How can a binder hold a surface where charged and nonpolar side chains lie close together? Covering nonpolar groups is favorable, but stripping water from charges is costly. This is the problem Immunity protein 7 poses for a nanobody. All structures and outcomes here are computed, so each verdict reflects a predicted interface rather than a measured affinity.

Target: MIEVNGWAVIRESYKEEDDDNELLNSIVKQIESKLNELDYRNEFYSLKCLNGTYHLSIMVNHNHRTVTEHVIDFFKWIAQISKGSYGIMYVQDDEDIERGNEDKFKVWSMKKGKVVELNDIYLSPLNPEIEE

Starting nanobody: QVQLVESGGGVVQAGGSLRLSCAASGSGIKILVMAWYRQAPGNVRRLVAAISMAFGSTNYEDSVRGRFTISRDNAENTVSLQMNSLKPEDTAIYYCNVDALIRGLSDVYESWGQGTQVTVSS

Predicted starting complex, target first:
């Protein structure tokens, strides 16, 4: 089983002096259109405006890796179209024994138009060692 | 609910080329990912190449990188695998794979093709 939990704050620019409301609105419309195409039942993603700030939430539970790769690609696409967005996505695959990831998270960090894969240092390992 | 039609397999000499094609159809489907897997005799089925239908990003098995090219046609819900510089090790049954959303379902629906044989003679 593969679990994905993540979020992003949607921003058009990573510098405040470069704020552009028309660009932000265009980005949000692109995201809304993509969500209507891919997630019309709002089962994977949620985009909300809270106190003037747009928040994307990602919650996926699935048993197929190609679906997880699609979700990671969506996260990367967000970064490409919205250079100011930042966020984080935690992925746990309890069957990824080949790479030794069965009890830990992999992390995708979004900032400045890029998504970087990292090892989790906060929640992993999920099954703490029992000291003998 | 998702129908897959595969084509393009066959027998070719080493160094040759083949192009596989797979078309997906079905009422109310939205295709997330299309992929090719292969299974050699006595081995498990392994990913060869995948493409995001929404985003166009691709993923390749290391042994085929630079020789195989996966491409999409969103208008036809079709994926193709161009296989160049074929080697005897590429001999396998190749399967089309689709992950889709189907109207009325709460989850992603996976579907597999029937498989097509690719044989590379030395």
């Amino acid at each position: 089983m593969i679990e994905v939990n993540g979020w992003a704050v949607i921003r058009e620019s990573y510098k405040e002096e470069d704020d552009d409301n028309e660009l932000l609105n265009s980005i949000v419309k692109q995201i809304e259109s993509k969500l209507n195409e891919l997630d019309y039942r709002n089962e994977f993603y949620s985009l909300k405006c809270l106190n003037g700030t747009y928040h994307l939430s990602i919650m996926v539970n699935h048993n197929h890796r190609t679906v997880t790769e699609h979700v990671i690609d969506f996260f990367k696409w967000i970064a490409q179209i919205s250079k100011g967005s930042y966020g984080i996505m935690y992925v746990q695959d309890d069957e990824d024994i080949e790479r030794g990831n069965e009890d830990k998270f992999k992390v995708w960090s979004m900032k400045k138009g890029k998504v970087v894969e990292l090892n989790d240092i906060y929640l992993s390992p999920l099954n703490p060692e029992i000291e003998e | 609910q998702v129908q897959l039609v595969e084509s393009g397999g066959g027998v070719v000499q080493a160094g040759g080329s083949l192009r596989l094609s797979c078309a997906a159809s079905g009422s109310g489907i939205k295709i997330l990912v299309m992929a090719w897997y292969r299974q050699a005799p006595g081995n498990v089925r392994r990913l060869v190449a995948a493409i995001s239908m929404a985003f166009g990003s691709t993923n390749y098995e290391d042994s085929v990188r630079g020789r195989f090219t996966i491409s999409r046609d969103n208008a036809e819900n079709t994926v193709s695998l161009q296989m160049n510089s074929l080697k005897p090790e590429d001999t396998a049954i190749y399967y089309c794979n689709v992950d889709a959303l189907i109207r009325g379902l709460s989850d992603v629906y996976e579907s597999w093709g029937q498989g097509t044989q690719v044989t590379v003679s030395s």

Numbering is sequential along each chain. Substitutions are always in the binder, and each design is compared with the parent, the best design so far.

Suppose Phe55Ile in CDR2 and Asp99Ile and Asp107Tyr in CDR3 are present. Is this a poorer binder?

Prediction: Yes, a poorer one. Neither this design nor the starting nanobody has a reliable modelled pose, so contacts cannot explain the difference.

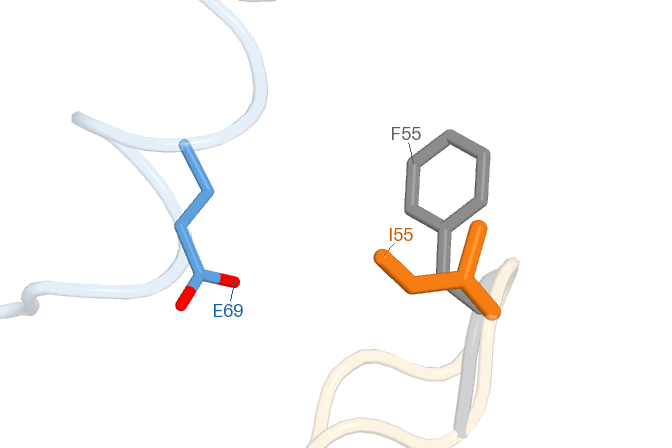
Phe55Ile overlaid near target Glu69, with the old side chain gray, the new orange and the target blue. Only one of the repeated predictions is pictured each time, with dashes for its possible hydrogen bonds; the text counts only contacts that most of the models share.

Say we introduce Lys30Ile in CDR1 with Ala54Pro and Ser57Tyr in CDR2. Gain, loss, or no real change?

Prediction: A large gain, and this becomes the parent. A defined pose emerges, with Ile30 and Pro54 against target Leu38 and the Pro54 backbone hydrogen-bonded to target Lys34. Tyr57 lies against target Asp73, Lys76 and Trp77, hydrogen-bonding to the Trp77 backbone and Gln80. Added nonpolar surface and a stiffer loop may both help.

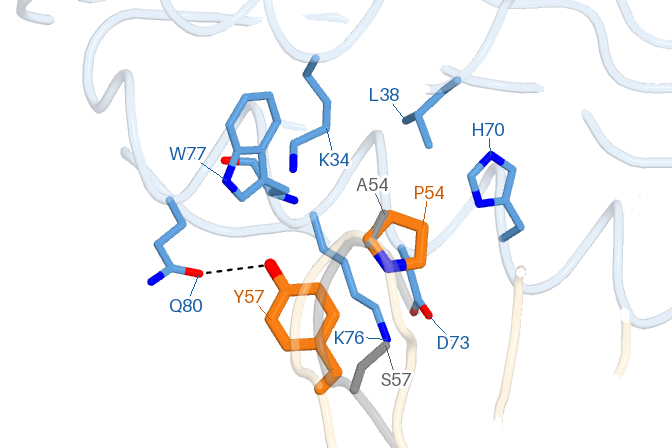
Ser57Tyr and Ala54Pro with target Lys34, Leu38, Trp77 and Gln80.

Do Phe55Leu, Leu101Ile and Asp107Tyr together improve, impair or maintain binding?

Prediction: They likely impair it severely, leaving no dependable pose. The parent's Phe55 nestles among target Lys34, Leu38, His70, Asp73, Phe74 and Trp77, a space leucine may fill poorly. The CDR3 changes could also matter, since Leu101 meets target Phe44 and Asp107 grazes target His62.

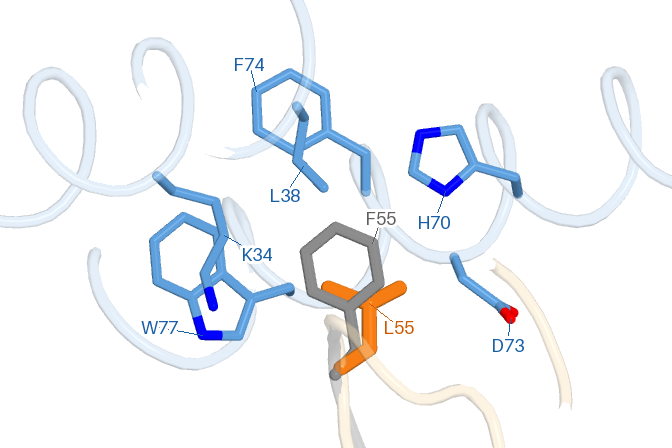
Phe55Leu overlaid among target Leu38, His70, Phe74 and Trp77.

Imagine the parent with only Pro54Ala, Tyr57Gly and Val108Leu changed. How does its affinity compare?

Prediction: Much lower, with an uncertain pose. Glycine removes the ring lying against target Trp77, and alanine may loosen the loop beside target Leu38. In CDR3, leucine enlarges a side chain already touching target His64.

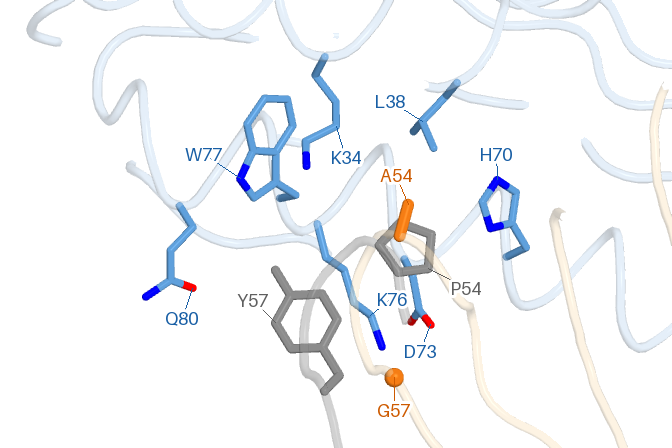
Tyr57Gly and Pro54Ala with target Leu38, Lys76 and Trp77.

What happens to binding with Leu32Ile, Ser52Asp and Leu101Pro?

Prediction: It gets far weaker, and no clear pose remains. In the parent, Leu32 in CDR1 contacts target Thr66 and His70, Ser52 brushes target Asp73, and Leu101 meets target Phe44. Proline may distort CDR3, or isoleucine's branching may fit poorly.

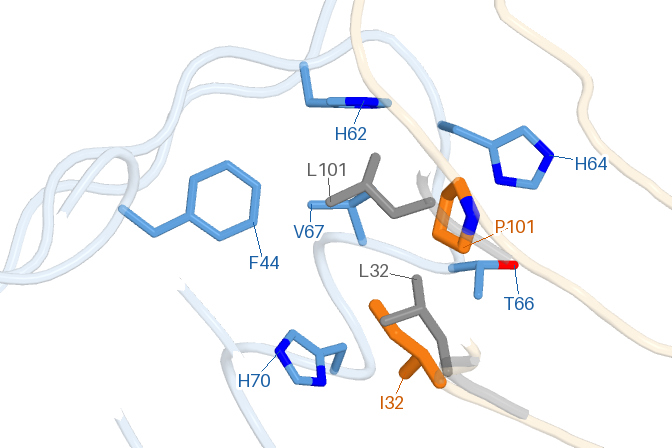
Leu32Ile and Leu101Pro overlaid near target Phe44, Thr66 and His70.

If Phe55Val and Ser106Asn are made, does binding suffer?

Prediction: Yes, greatly, and the placement becomes unreliable. Valine is probably too short to replace the ring between target Leu38 and Trp77. Ser106 bonds to target His62 through backbone, so asparagine's effect is harder to read.

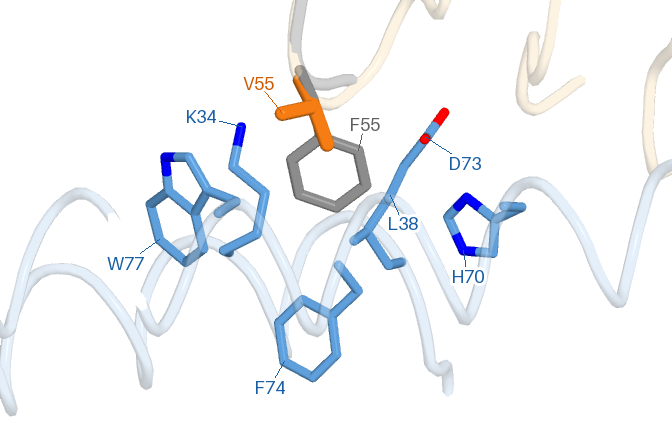
Phe55Val overlaid among target Leu38, Phe74 and Trp77.

Suppose the binder carries Ile29Val in CDR1 with Gly104Ile and Leu105Asp in CDR3. Does it bind more poorly?

Prediction: No, better, and all three carry forward. Ile104 makes a glancing contact with target Arg41 that glycine lacks, while binder positions 29 and 105 have no lasting contact before or after. The contacts explain little of this gain.

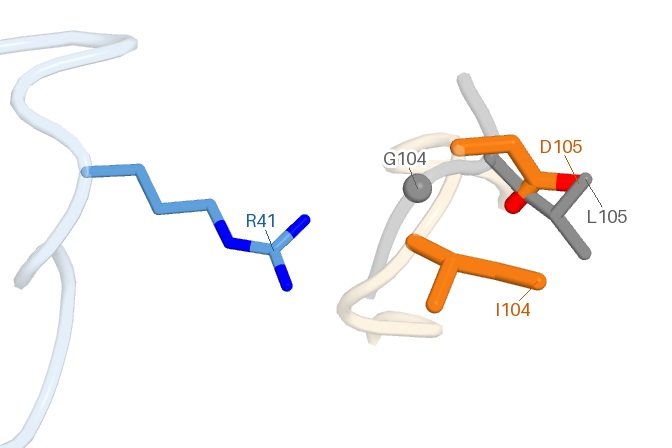
Gly104Ile and Leu105Asp with target Arg41.

Say we make Pro54Phe, Tyr57Arg and Ile104Gly. Is binding gained, lost or unchanged?

Prediction: A large loss, with no trustworthy pose. Phenylalanine may crowd proline's place against target Leu38 and His70, while arginine replaces an aromatic ring with positive charge near target Lys76. Glycine removes the side chain brushing target Arg41.

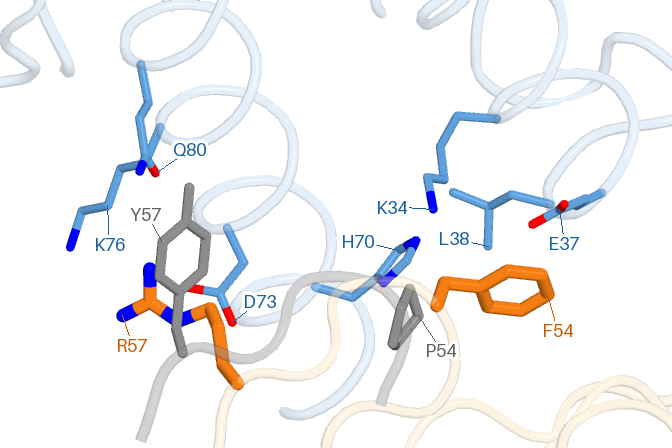
Pro54Phe and Tyr57Arg with target Leu38, His70 and Lys76.

Are Tyr57Phe and Asp99Val expected to improve, impair or maintain binding?

Prediction: They likely improve it, giving a new parent. Phe57 loses tyrosine's hydrogen bonds but rests against target Asp73, Lys76, Trp77 and Gln80. Val99 likewise keeps contact with target Thr66 without aspartate's hydrogen bond. Those bonds may not repay the cost of taking polar groups out of water.

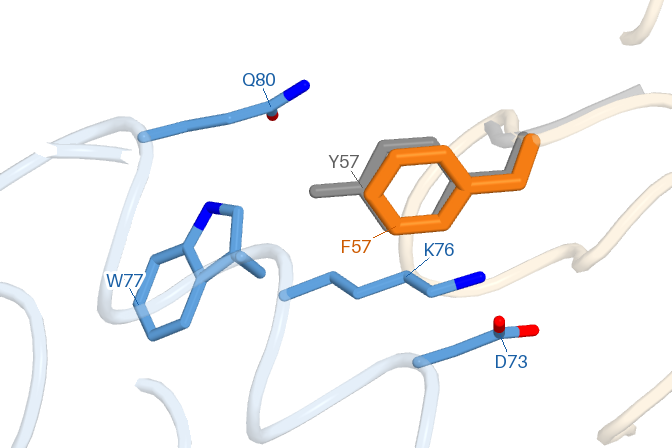
Tyr57Phe with target Asp73, Lys76, Trp77 and Gln80.

Imagine a version differing only by Pro54Tyr, Phe55Met and Val99Asn. How does its affinity compare?

Prediction: Far lower, and the pose is unresolved. Tyrosine adds bulk beside target Leu38, flexible methionine replaces the ring against target Phe74 and Trp77, and asparagine restores polarity beside target Thr66. Any of these could contribute.

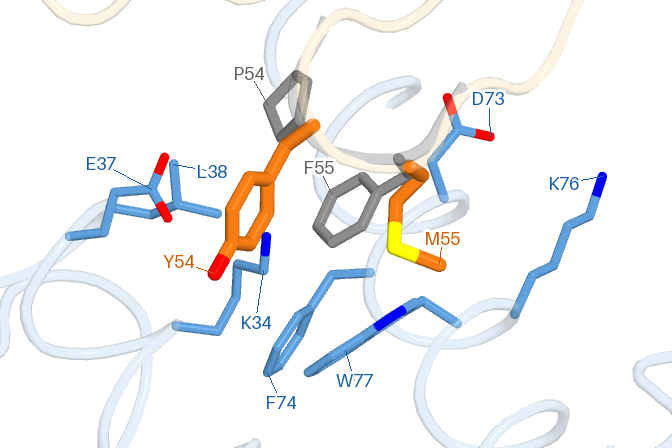
Phe55Met and Pro54Tyr overlaid near target Leu38, Phe74 and Trp77.

What happens if we go with Leu101Lys and Ser106Met?

Prediction: Binding weakens. Lys101 still meets target Phe44, adding a salt bridge to Asp39 and a hydrogen bond to the Leu38 backbone. Met106 trades serine's bonds to target Glu43 and His62 for contacts along target Leu38 to Arg41. Binder Pro54 and Arg103 lose their hydrogen bonds, suggesting a shift that costs more than the salt bridge returns.

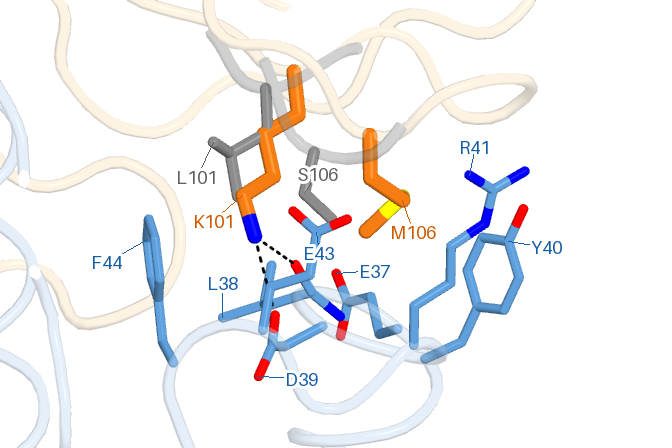
Ser106Met and Leu101Lys overlaid near target Asp39, Tyr40 and Phe44.

If Ile30Phe, Ser52Asp and Ile104Gln are made, does binding suffer?

Prediction: No, it holds about steady, and the parent stays. Phe30 reaches target Tyr40 as well as Leu38. Asp52 hydrogen-bonds to target His70 but sits near the like charge of Asp73, and Gln104 loses touch with target Arg41. Gains and costs may cancel.

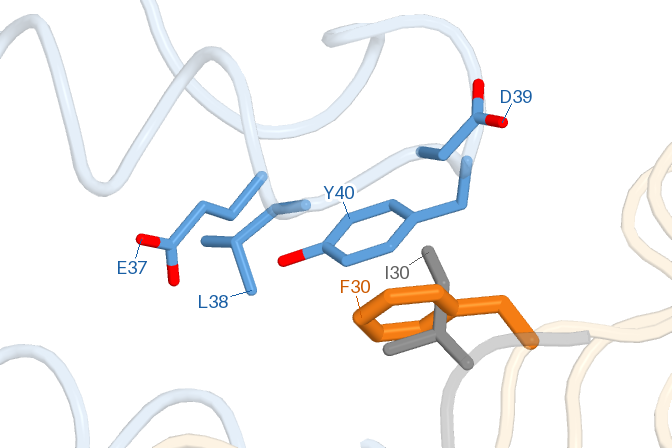
Ile30Phe with target Leu38 and Tyr40.

Suppose Phe55Ser and Val108Asp are present. Is the binder poorer?

Prediction: Yes, far poorer, with no convincing pose. Small, polar serine probably leaves the space beside target Phe74 and Trp77 unfilled, while aspartate puts a charge where valine leans on target His64.

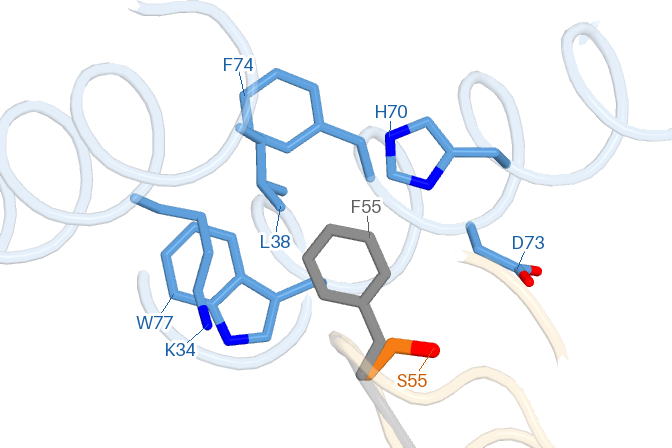
Phe55Ser overlaid among target His70, Phe74 and Trp77.

Say we introduce Ile30Met, Phe55Lys and Ser106Arg. Gain, loss, or no real change?

Prediction: A large loss, and the binder cannot be placed reliably. Burying lysine in phenylalanine's largely nonpolar niche is a plausible cause. The other substitutions may disturb contacts with target Leu38, Glu43 and His62.

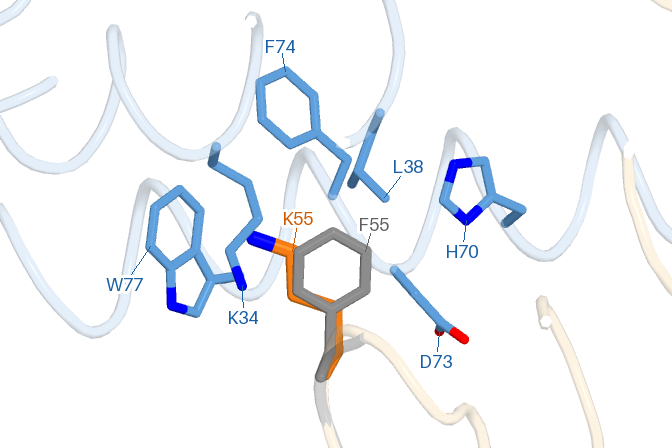
Phe55Lys overlaid among target Lys34, Leu38 and Trp77.

Do Phe57Lys, Ile104Pro and Asp105Lys improve, impair or maintain binding?

Prediction: They likely impair it greatly. Lys57 gives up the ring's packing and sits near target Lys76, probably repelling it. Pro104 only skims target Arg41 and Glu43, Lys105 only Glu43, and binder Arg103 and Ser106 lose bonds to target Glu37 and His62.

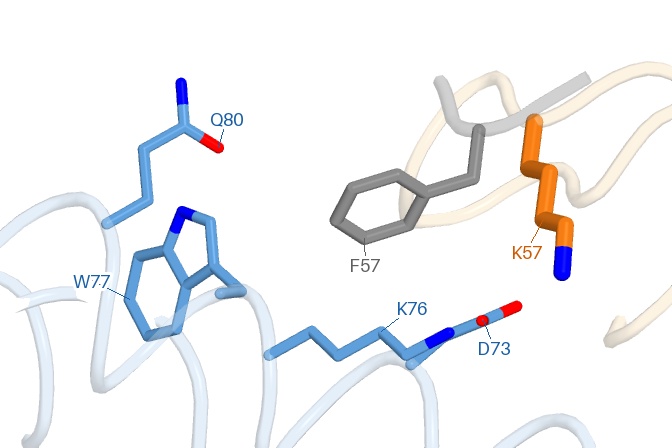
Phe57Lys with target Asp73, Lys76, Trp77 and Gln80.

Imagine the parent carrying Ile30Leu, Ile104Val and Ser106Met. How does its affinity compare?

Prediction: Higher, and this becomes the parent. Leu30 keeps contact with target Leu38, and Val104 gains a backbone hydrogen bond to target Arg41. Met106 loses serine's bond to target Glu43 but lies against Glu43 and Phe44, keeping the backbone bond to target His62. It sits differently when paired with Lys101, so its value probably depends on its neighbors.

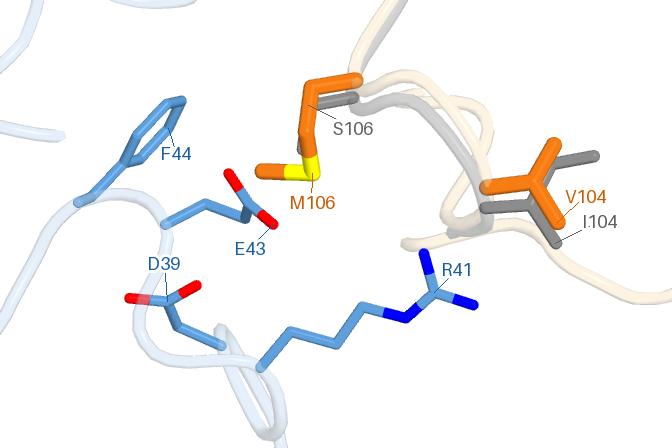
Ser106Met and Ile104Val with target Arg41, Glu43 and Phe44.

What happens to binding with Pro54Leu, Phe57Arg and Arg103His?

Prediction: It weakens sharply. Leu54 meets target Glu37 and His70 instead of Lys34 and Leu38, and His103 exchanges a bond to the target Glu37 backbone for contact with Tyr40. Arg57 forms a salt bridge with target Asp73, apparently too little to offset these changes and the lost aromatic packing.

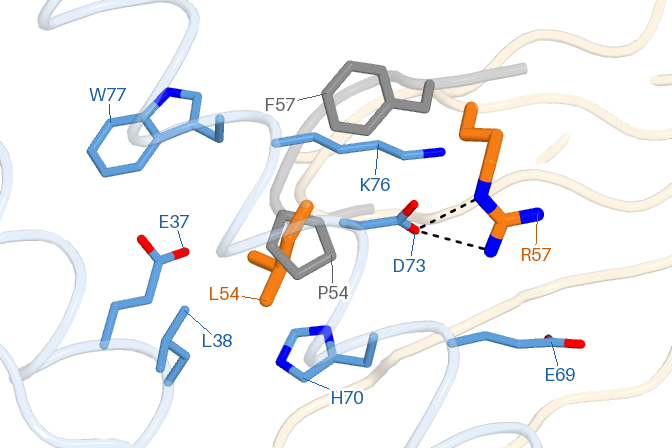
Pro54Leu and Phe57Arg with target Glu37, His70 and Asp73.

If Ser52Asn and Pro54Arg are made, does binding suffer?

Prediction: Yes, badly. Asn52 hydrogen-bonds to target Asp73 and Arg54 pairs with target Glu37, but the backbone bond to target Lys34 disappears, as does binder Leu32's contact with target Thr66. Proline's compact, rigid shape may matter more than added polar contacts.

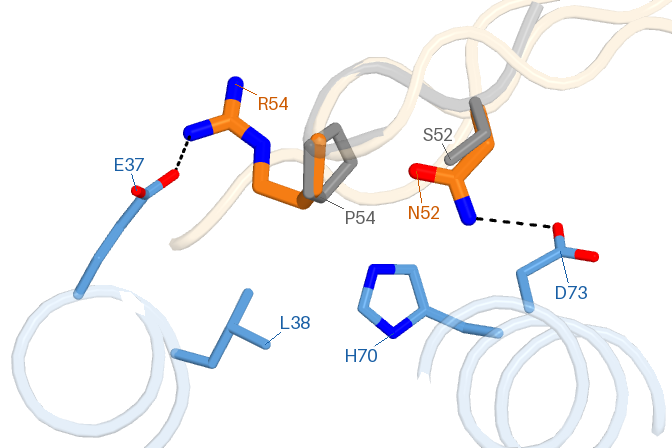
Pro54Arg and Ser52Asn with target Glu37, Leu38, His70 and Asp73.

Which design is best overall? It carries Ile29Val, Lys30Leu, Ala54Pro, Ser57Phe, Asp99Val, Gly104Val, Leu105Asp and Ser106Met, and is predicted to bind far better than the start, through a confidently modelled interface.

Final nanobody: QVQLVESGGGVVQAGGSLRLSCAASGSGVLILVMAWYRQAPGNVRRLVAAISMPFGFTNYEDSVRGRFTISRDNAENTVSLQMNSLKPEDTAIYYCNVVALIRVDMDVYESWGQGTQVTVSS

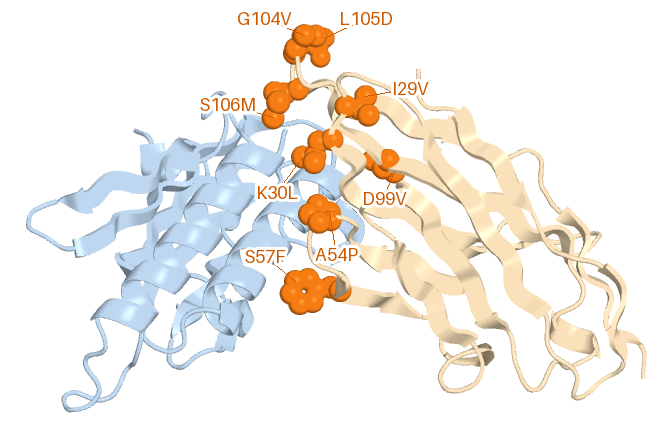
The final complex, with the target pale blue, the binder pale orange and substituted side chains as orange spheres.

What does this target want from a binder? The predictions favor a CDR2 with proline at 54 beside target Lys34 and Leu38, phenylalanine at 55 reaching target Phe74 and Trp77, and an aromatic ring at 57 along target Lys76 and Trp77. Around that core, they favor nonpolar side chains: Leu30 on target Leu38, Leu32 and Val99 on target Thr66, Leu101 and Met106 on target Phe44, and Val108 on target His64. Hydrogen bonds involving backbone tie CDR3 to target Glu37, Arg41 and His62.

The predictions disfavor replacing Phe55, putting bulk at binder position 54, or placing positive charge at 57, and new salt bridges do not reliably compensate for disturbed contacts. Because every design changes several residues, each single-position preference remains an inference.